The target is a BppU N-terminal domain-containing protein.

Target sequence: MNNIRFGGIPYLHLDVYQGHDHVFNIQVEDDSTKEIIRYQEGTLTCKVRRNNPQGGVVLILTPVFNNDTNCVDLLFNSEDTTGVMFSYDNIMEETFYYDIRLDHDEKDEVVCYGDLTMKAGCSQ

Starting minibinder: SEELEELRNRYEVLDESKIRIILALDKNGKLYLKAVEVEIEYEDEDGNIRTVEIRYEGPPREENQ

A model of the two together, with the target as the first chain:
Amino acid sequence: MNNIRFGGIPYLHLDVYQGHDHVFNIQVEDDSTKEIIRYQEGTLTCKVRRNNPQGGVVLILTPVFNNDTNCVDLLFNSEDTTGVMFSYDNIMEETFYYDIRLDHDEKDEVVCYGDLTMKAGCSQ
Amino acid sequence: SEELEELRNRYEVLDESKIRIILALDKNGKLYLKAVEVEIEYEDEDGNIRTVEIRYEGPPREENQ
Repeated sequence: MNNIRFGGIPYLHLDVYQGHDHVFNIQVEDDSTKEIIRYQEGTLTCKVRRNNPQGGVVLILTPVFNNDTNCVDLLFNSEDTTGVMFSYDNIMEETFYYDIRLDHDEKDEVVCYGDLTMKAGCSQ
Repeated sequence: SEELEELRNRYEVLDESKIRIILALDKNGKLYLKAVEVEIEYEDEDGNIRTVEIRYEGPPREENQ
């Protein structure tokens, strides 16, 4: 899977099952210092959208930095994904689009983006 | 490597949902994918629960692009 544009913002494909907990740990390293970049609480936002990257928002998540793992945790709780309605009846999966943004007083930038395939197989 | 597929064929994989995405910030302030690590929990032939990490390296970087 080659989802990365060179010199650009990373594109990442994610798979989740509705009704299951998923955790994606995101670590950002500075190449020059080799130090892990830490993010203040409340500076990151993840929006999941239908149809295309500018589509209607179906889920909003707040990634948080975990000091124990030195990672930003993107958590898809079972309760959150269970509430997402698919576009058509009887489909067993749908692909959505997401980004993770850093909202900072001095900066507003995308940390990564991609698509997210949500599968309904375990909710039955 | 096909390490994950070998585990799936030989053992009962219990959990593969723990994924670590390792991004890096280059000297120009641009993000890129360095690696993805997947933590696999499985039950071996003796019934013991084991954990292994599989690391997938990101694409090579070229400084002149």

All structures and binding effects described here come from computational prediction, and none has been measured.

Step 1 swaps A to I at position 24 and L to E at position 25, and the pair is predicted to boost binding. Both sit in the binder's first strand. I24 rests against target D31, which the alanine only grazed. E25 keeps the leucine's backbone hydrogen bonds to target E29 and D31 and its contact with I37, while adding a hydrogen bond to target Y39. The binder also shifts, extending its backbone pairing to target V23, so the gain has several possible sources. This design becomes the incumbent, the best so far and the base for further swaps.

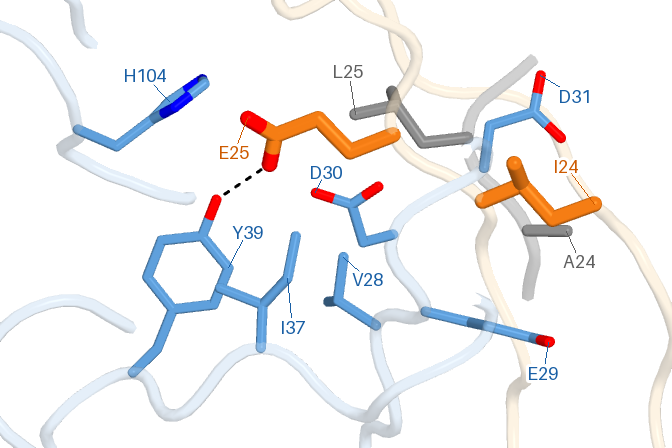
L to E at 25 and A to I at 24 near target D31, I37 and Y39, with old side chains gray, new ones orange and target residues blue. These views use one predicted model apiece and draw its polar contacts as dashes; only those that persist from model to model count as bonds in the text.

Step 2 combines K to F at position 18, I to H at 24, P to H at 59 and P to S at 60. The result is expected to be a weaker binder. It docks differently, with F18 against target Q27 and C71, whereas the lysine brushed V23. H24 hydrogen-bonds to target D31, and in the binder's loop S60 bonds to the backbone of target G7 while H59 stays free. These new contacts do not explain the loss, and the incumbent stays.

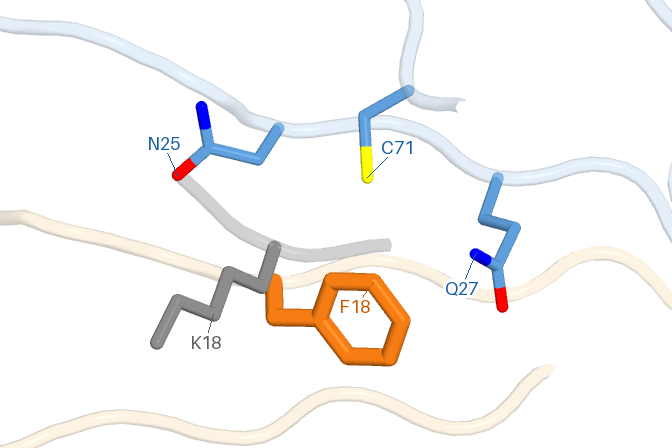
K to F at 18 beside target N25, Q27 and C71, with the old binder overlaid on the new pose.

Step 3, I to N at position 22 with D to Y at 26, is predicted to diminish binding sharply. In the incumbent, I22 leans on target Q27 and D26 skims target D31. The variant cannot be placed reliably, leaving no new contacts to compare. Asparagine favors strands less than isoleucine does and may unsettle the pairing, but the bulky tyrosine could also be responsible. Both swaps are dropped.

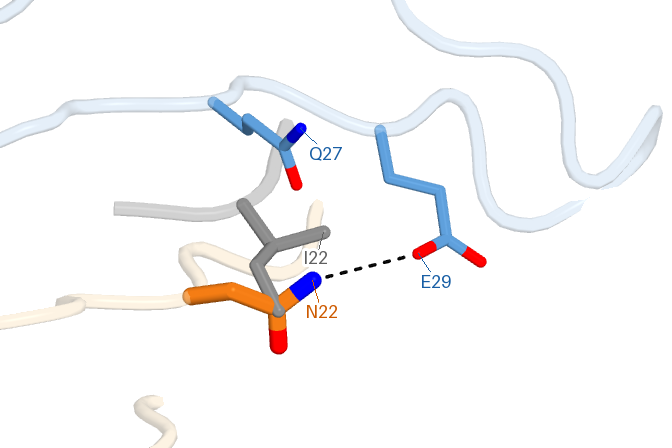
I to N at 22, shown with target Q27 and E29.

Step 4 makes S to I at position 17 and E to L at 62, giving what is expected to be a much weaker binder. S17 touched target H22 and paired with the backbone of V23; I17 meets target M1 instead. Loop position 62 has no lasting contact in either form. The binder shifts, and its E25 loses the bond to target Y39, suggesting a disturbance along much of the first strand. The incumbent is unchanged.

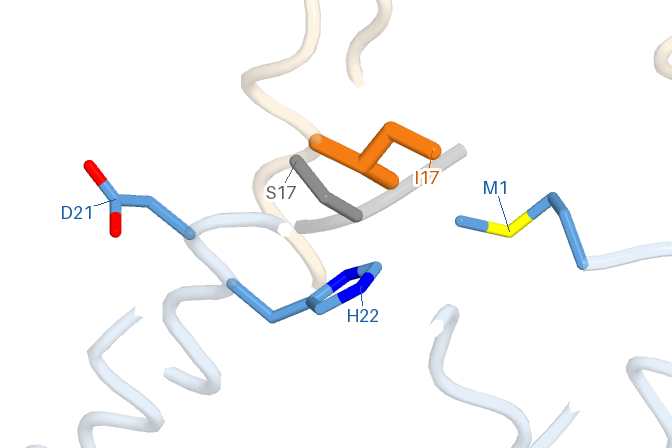
S to I at 17 with target M1, D21 and H22.

In step 5, S to Q at position 17 and K to P at 18 are together predicted to boost binding. Q17 gives up the serine's contacts to lie against target D15 and hydrogen-bond to its backbone. P18 sets its nonpolar ring against target L14, where the lysine had only faint contact with V23. As the binder shifts, its I19 loses target V23 and F24, but its I21 gains target P10, F24 and V111. Better hydrophobic burial plausibly outweighs the lost pairing. Both swaps enter the incumbent.

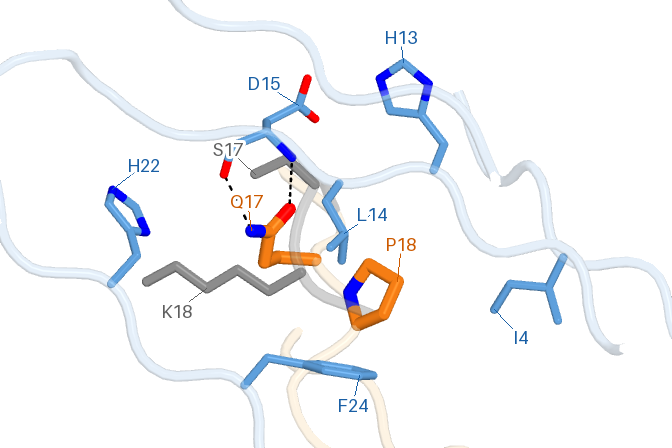
S to Q at 17 and K to P at 18 near target L14, D15 and H22, with the old binder overlaid on the new pose.

Step 6 tries P to I at position 18 and N to D at 28. A weaker binder is expected. I18 only grazes target H13, L14 and F24, and loop residue D28 loses the asparagine's marginal contact with target K107. Binder Q17 also loses its bond to target D15, and binder I21 leaves target P10 and V111. Proline's constrained backbone may help position those neighbors, and the incumbent retains it.

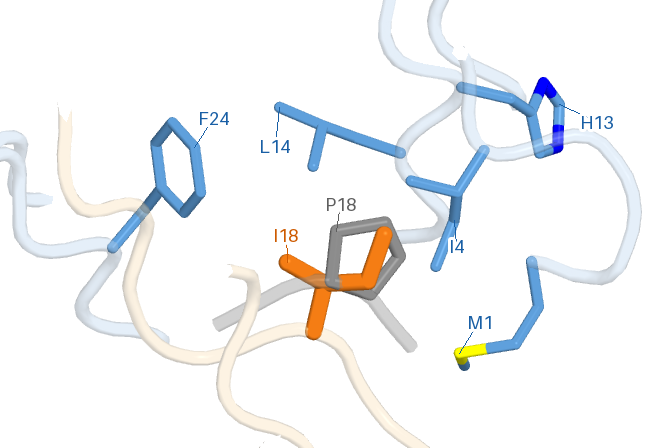
P to I at 18 among target H13, L14 and F24.

Step 7 pairs Q to R at position 17 with I to K at 21 and is predicted to diminish binding greatly. No dependable bound arrangement emerges. In the incumbent, Q17 bonds to target D15, and I21 nestles among target P10, L12, F24, I26, V111 and C112. Burying a lysine's charge in that nonpolar pocket is the likeliest problem, although the arginine's share cannot be separated. Neither swap is kept.

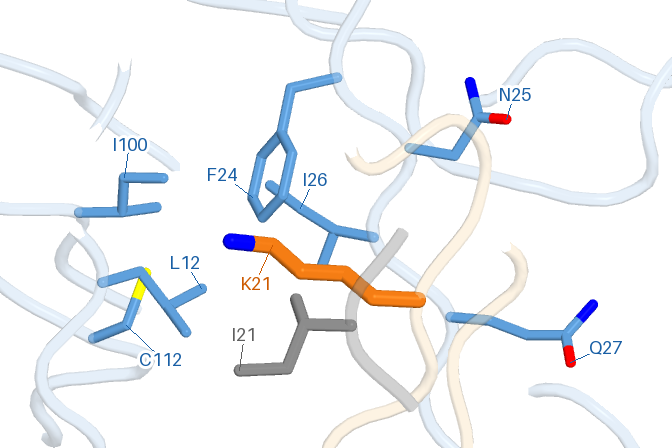
I to K at 21 amid target L12, F24, I26 and C112, with the variant laid onto the incumbent's pose.

Step 8 swaps I to K at position 19 and Y to L at 56, leaving predicted binding about the same. Position 19 pairs with target N25 through its backbone, which lysine does equally well. In the third strand, L56 covers target I4 and F6 as the tyrosine did, so an aromatic ring seems unnecessary. The incumbent stands.

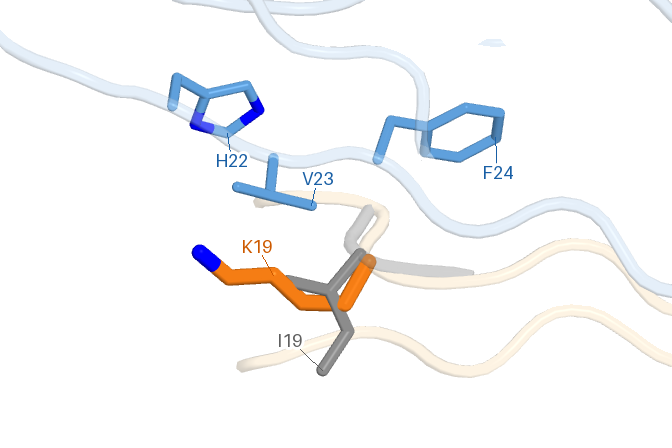
I to K at 19 next to target H22, V23 and F24.

Step 9 brings together D to H at position 15, E to V at 16, I to K at 19 and Y to L at 56. This is expected to be a stronger binder. The binder's aspartate sat close to target D15, like charge against like; H15 touches that residue and hydrogen-bonds to it. V16 bonds through its backbone to target N3, whereas the glutamate merely brushed target M1. K19 keeps its pairing with target N25, L56 retains target F6 but not I4, and binder L4 gains target M1. Since the swaps at 19 and 56 were neutral as a pair, the gain probably involves 15, 16 or both, perhaps through relief of repulsion. All four join the incumbent.

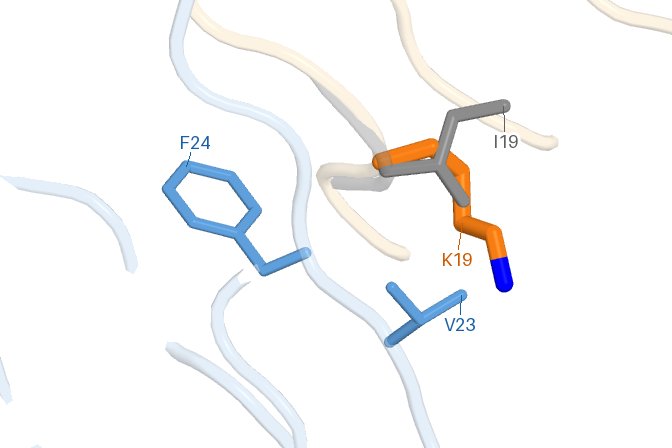
I to K at 19 with target V23 and F24.

Step 10 makes I to V at position 22, K to R at 30, L to F at 31 and E to L at 57, a set predicted to diminish binding. Positions 22, 30 and 57 have little or no contact before or after. In the second strand, F31 keeps target L102 and E109 but trades V111 for V28. Binder L4 loses target M1, and binder R20 its bond to target N25. The larger ring may fit less well, though no single swap can be blamed. The set is discarded.

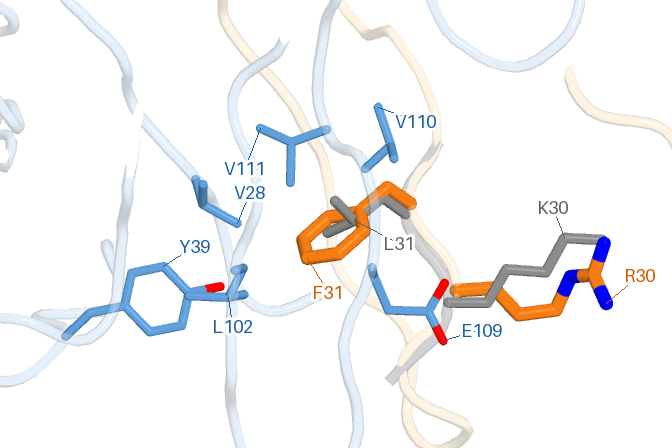
L to F at 31 and K to R at 30 near target V28, L102, E109 and V111.

With step 11, E to D at position 2 and R to Y at 61, predicted binding holds level. Helix position 2 stays clear of the target. In the loop, the salt bridge from R61 to target D31 gives way to a hydrogen bond and close contact from Y61, apparently a fair exchange even though binder P59 leaves target F6. The incumbent remains.

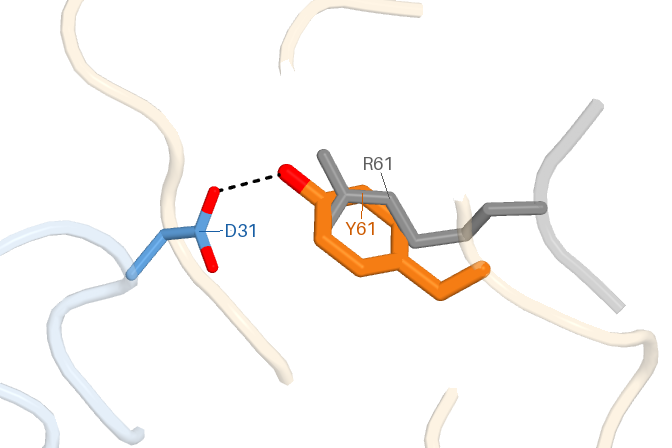
R to Y at 61 facing target D31.

Step 12 swaps L to Q at position 23 and E to I at 25, and a far weaker binder is expected. Both positions keep their backbone bonds, but Q23 loses the leucine's contacts with target V28 and V111. I25 reaches target V28 while giving up I37 and the hydrogen bonds to Y39 and H104, and the binder shifts. Backbone pairing seems insufficient when a polar side chain faces a nonpolar patch and a nonpolar one replaces a hydrogen-bonding group. Neither swap goes forward.

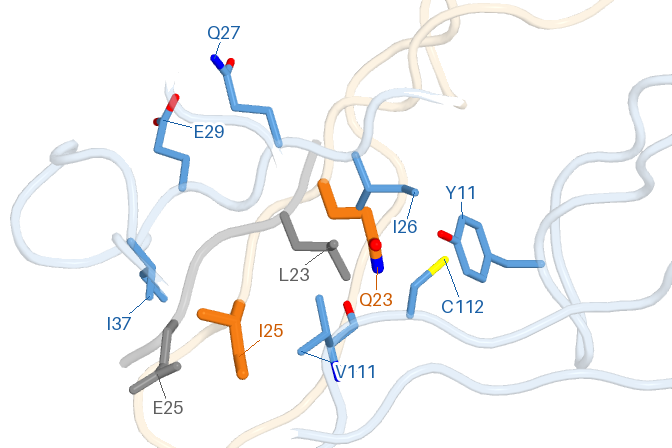
E to I at 25 and L to Q at 23 with target Q27, E29, I37 and V111.

Step 13, R to S at position 8 and R to K at 20, has little predicted effect on binding. S8, in the helix, gives up only a glancing contact with target M1. K20 loses the arginine's hydrogen bond to target N25 but still lies along N25 and C71, and adds Q27. Either long, basic side chain appears to serve. The incumbent is retained.

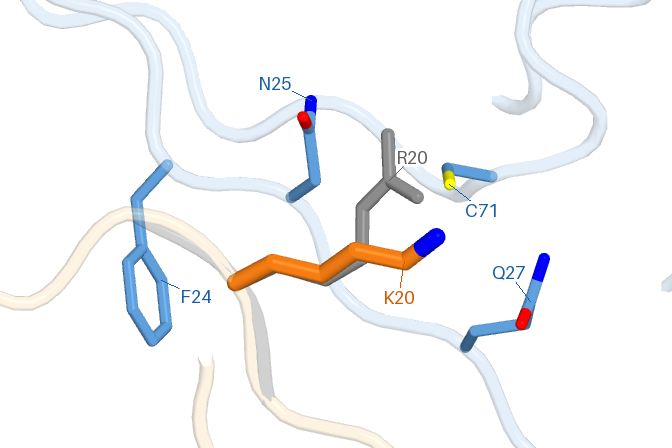
R to K at 20 alongside target N25, Q27 and C71.

Step 14 introduces P to V at position 18 and V to M at 36, which are predicted to diminish binding. P18 contacted target I4, L12 and L14; V18 contacts L12 and F24. M36 keeps target F6 and L12 and adds I4. As in step 6, replacing the proline coincides with binder I21 losing target P10 and V111. This supports the idea that P18 helps seat I21, although neither step changes it alone. The variant is set aside.

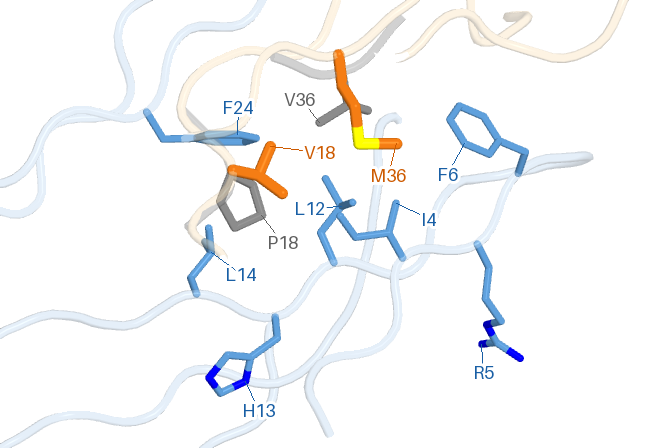
P to V at 18 and V to M at 36 among target I4, F6, L12, L14 and F24.

For step 15, I to G at position 22 and L to E at 23, the expectation is a much weaker binder. The variant has no trustworthy placement. I22 had only light contact with target Q27 and E29, but glycine may loosen the strand. L23 paired with those residues and lay against target V28 and V111, where a charged glutamate would be costly to bury. Either effect could account for the loss, and both swaps are rejected.

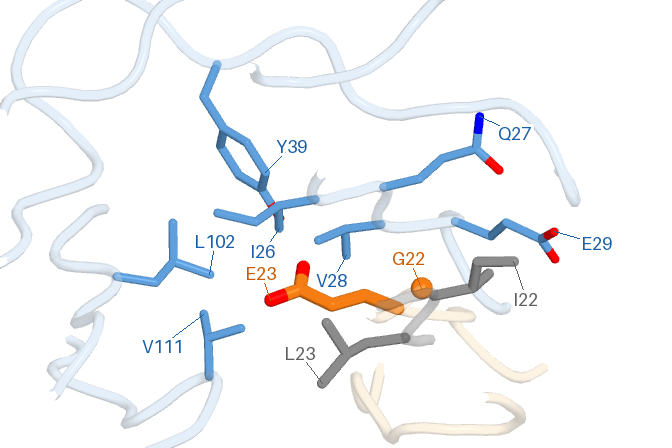
L to E at 23 and I to G at 22 near target Q27, V28 and V111, with the variant laid onto the incumbent's pose.

Step 16 swaps E to K at position 25 and E to T at 53, with essentially no change in predicted binding. K25 preserves the backbone pairing, the contact with target I37 and the hydrogen bond to H104. It loses the bond to target Y39 but forms a salt bridge with D105, which may explain why the charge reversal is tolerated. Position 53 stays out of contact. The incumbent holds.

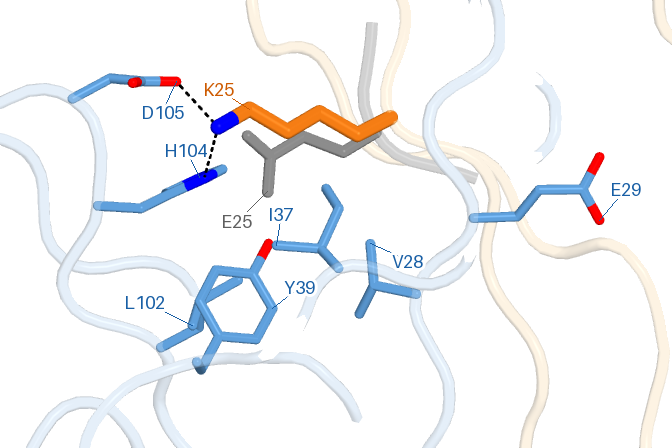
E to K at 25 surrounded by target I37, Y39, H104 and D105.

The best design overall is that of step 9, which also carries the swaps of steps 1 and 5. It is expected to be a far stronger binder than the start, and its interface is modelled with confidence.

Final sequence: SEELEELRNRYEVLHVQPKRIILIEDKNGKLYLKAVEVEIEYEDEDGNIRTVEIRLEGPPREENQ

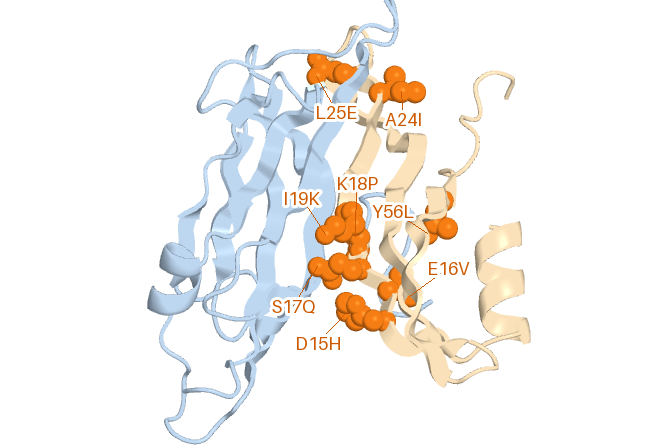
The final complex, with the target pale blue, the binder pale orange and side chains that differ from the start as orange spheres.

Against this target, the predictions favor a strand whose positions 19, 21, 23 and 25 pair with the backbone of target N25, Q27, E29 and D31. Nonpolar I21 and L23 appear to anchor it in the patch around target L12, F24, V28 and V111, supported by binder L31, L33 and V36. Position 25 suits a long polar side chain of either charge, 20 accepts arginine or lysine, and 19, 56 and 61 also allow some latitude. Near target L14 and D15, the favored combination is H15, V16, Q17 and P18, which offers hydrogen bonds and a rigid ring without acidic side chains.

The predictions argue against charged or polar residues at 21 and 23, poor strand formers at 22, isoleucine at 17 or 25, and replacing P18. Each of these cautions is inferred from swaps made in combination.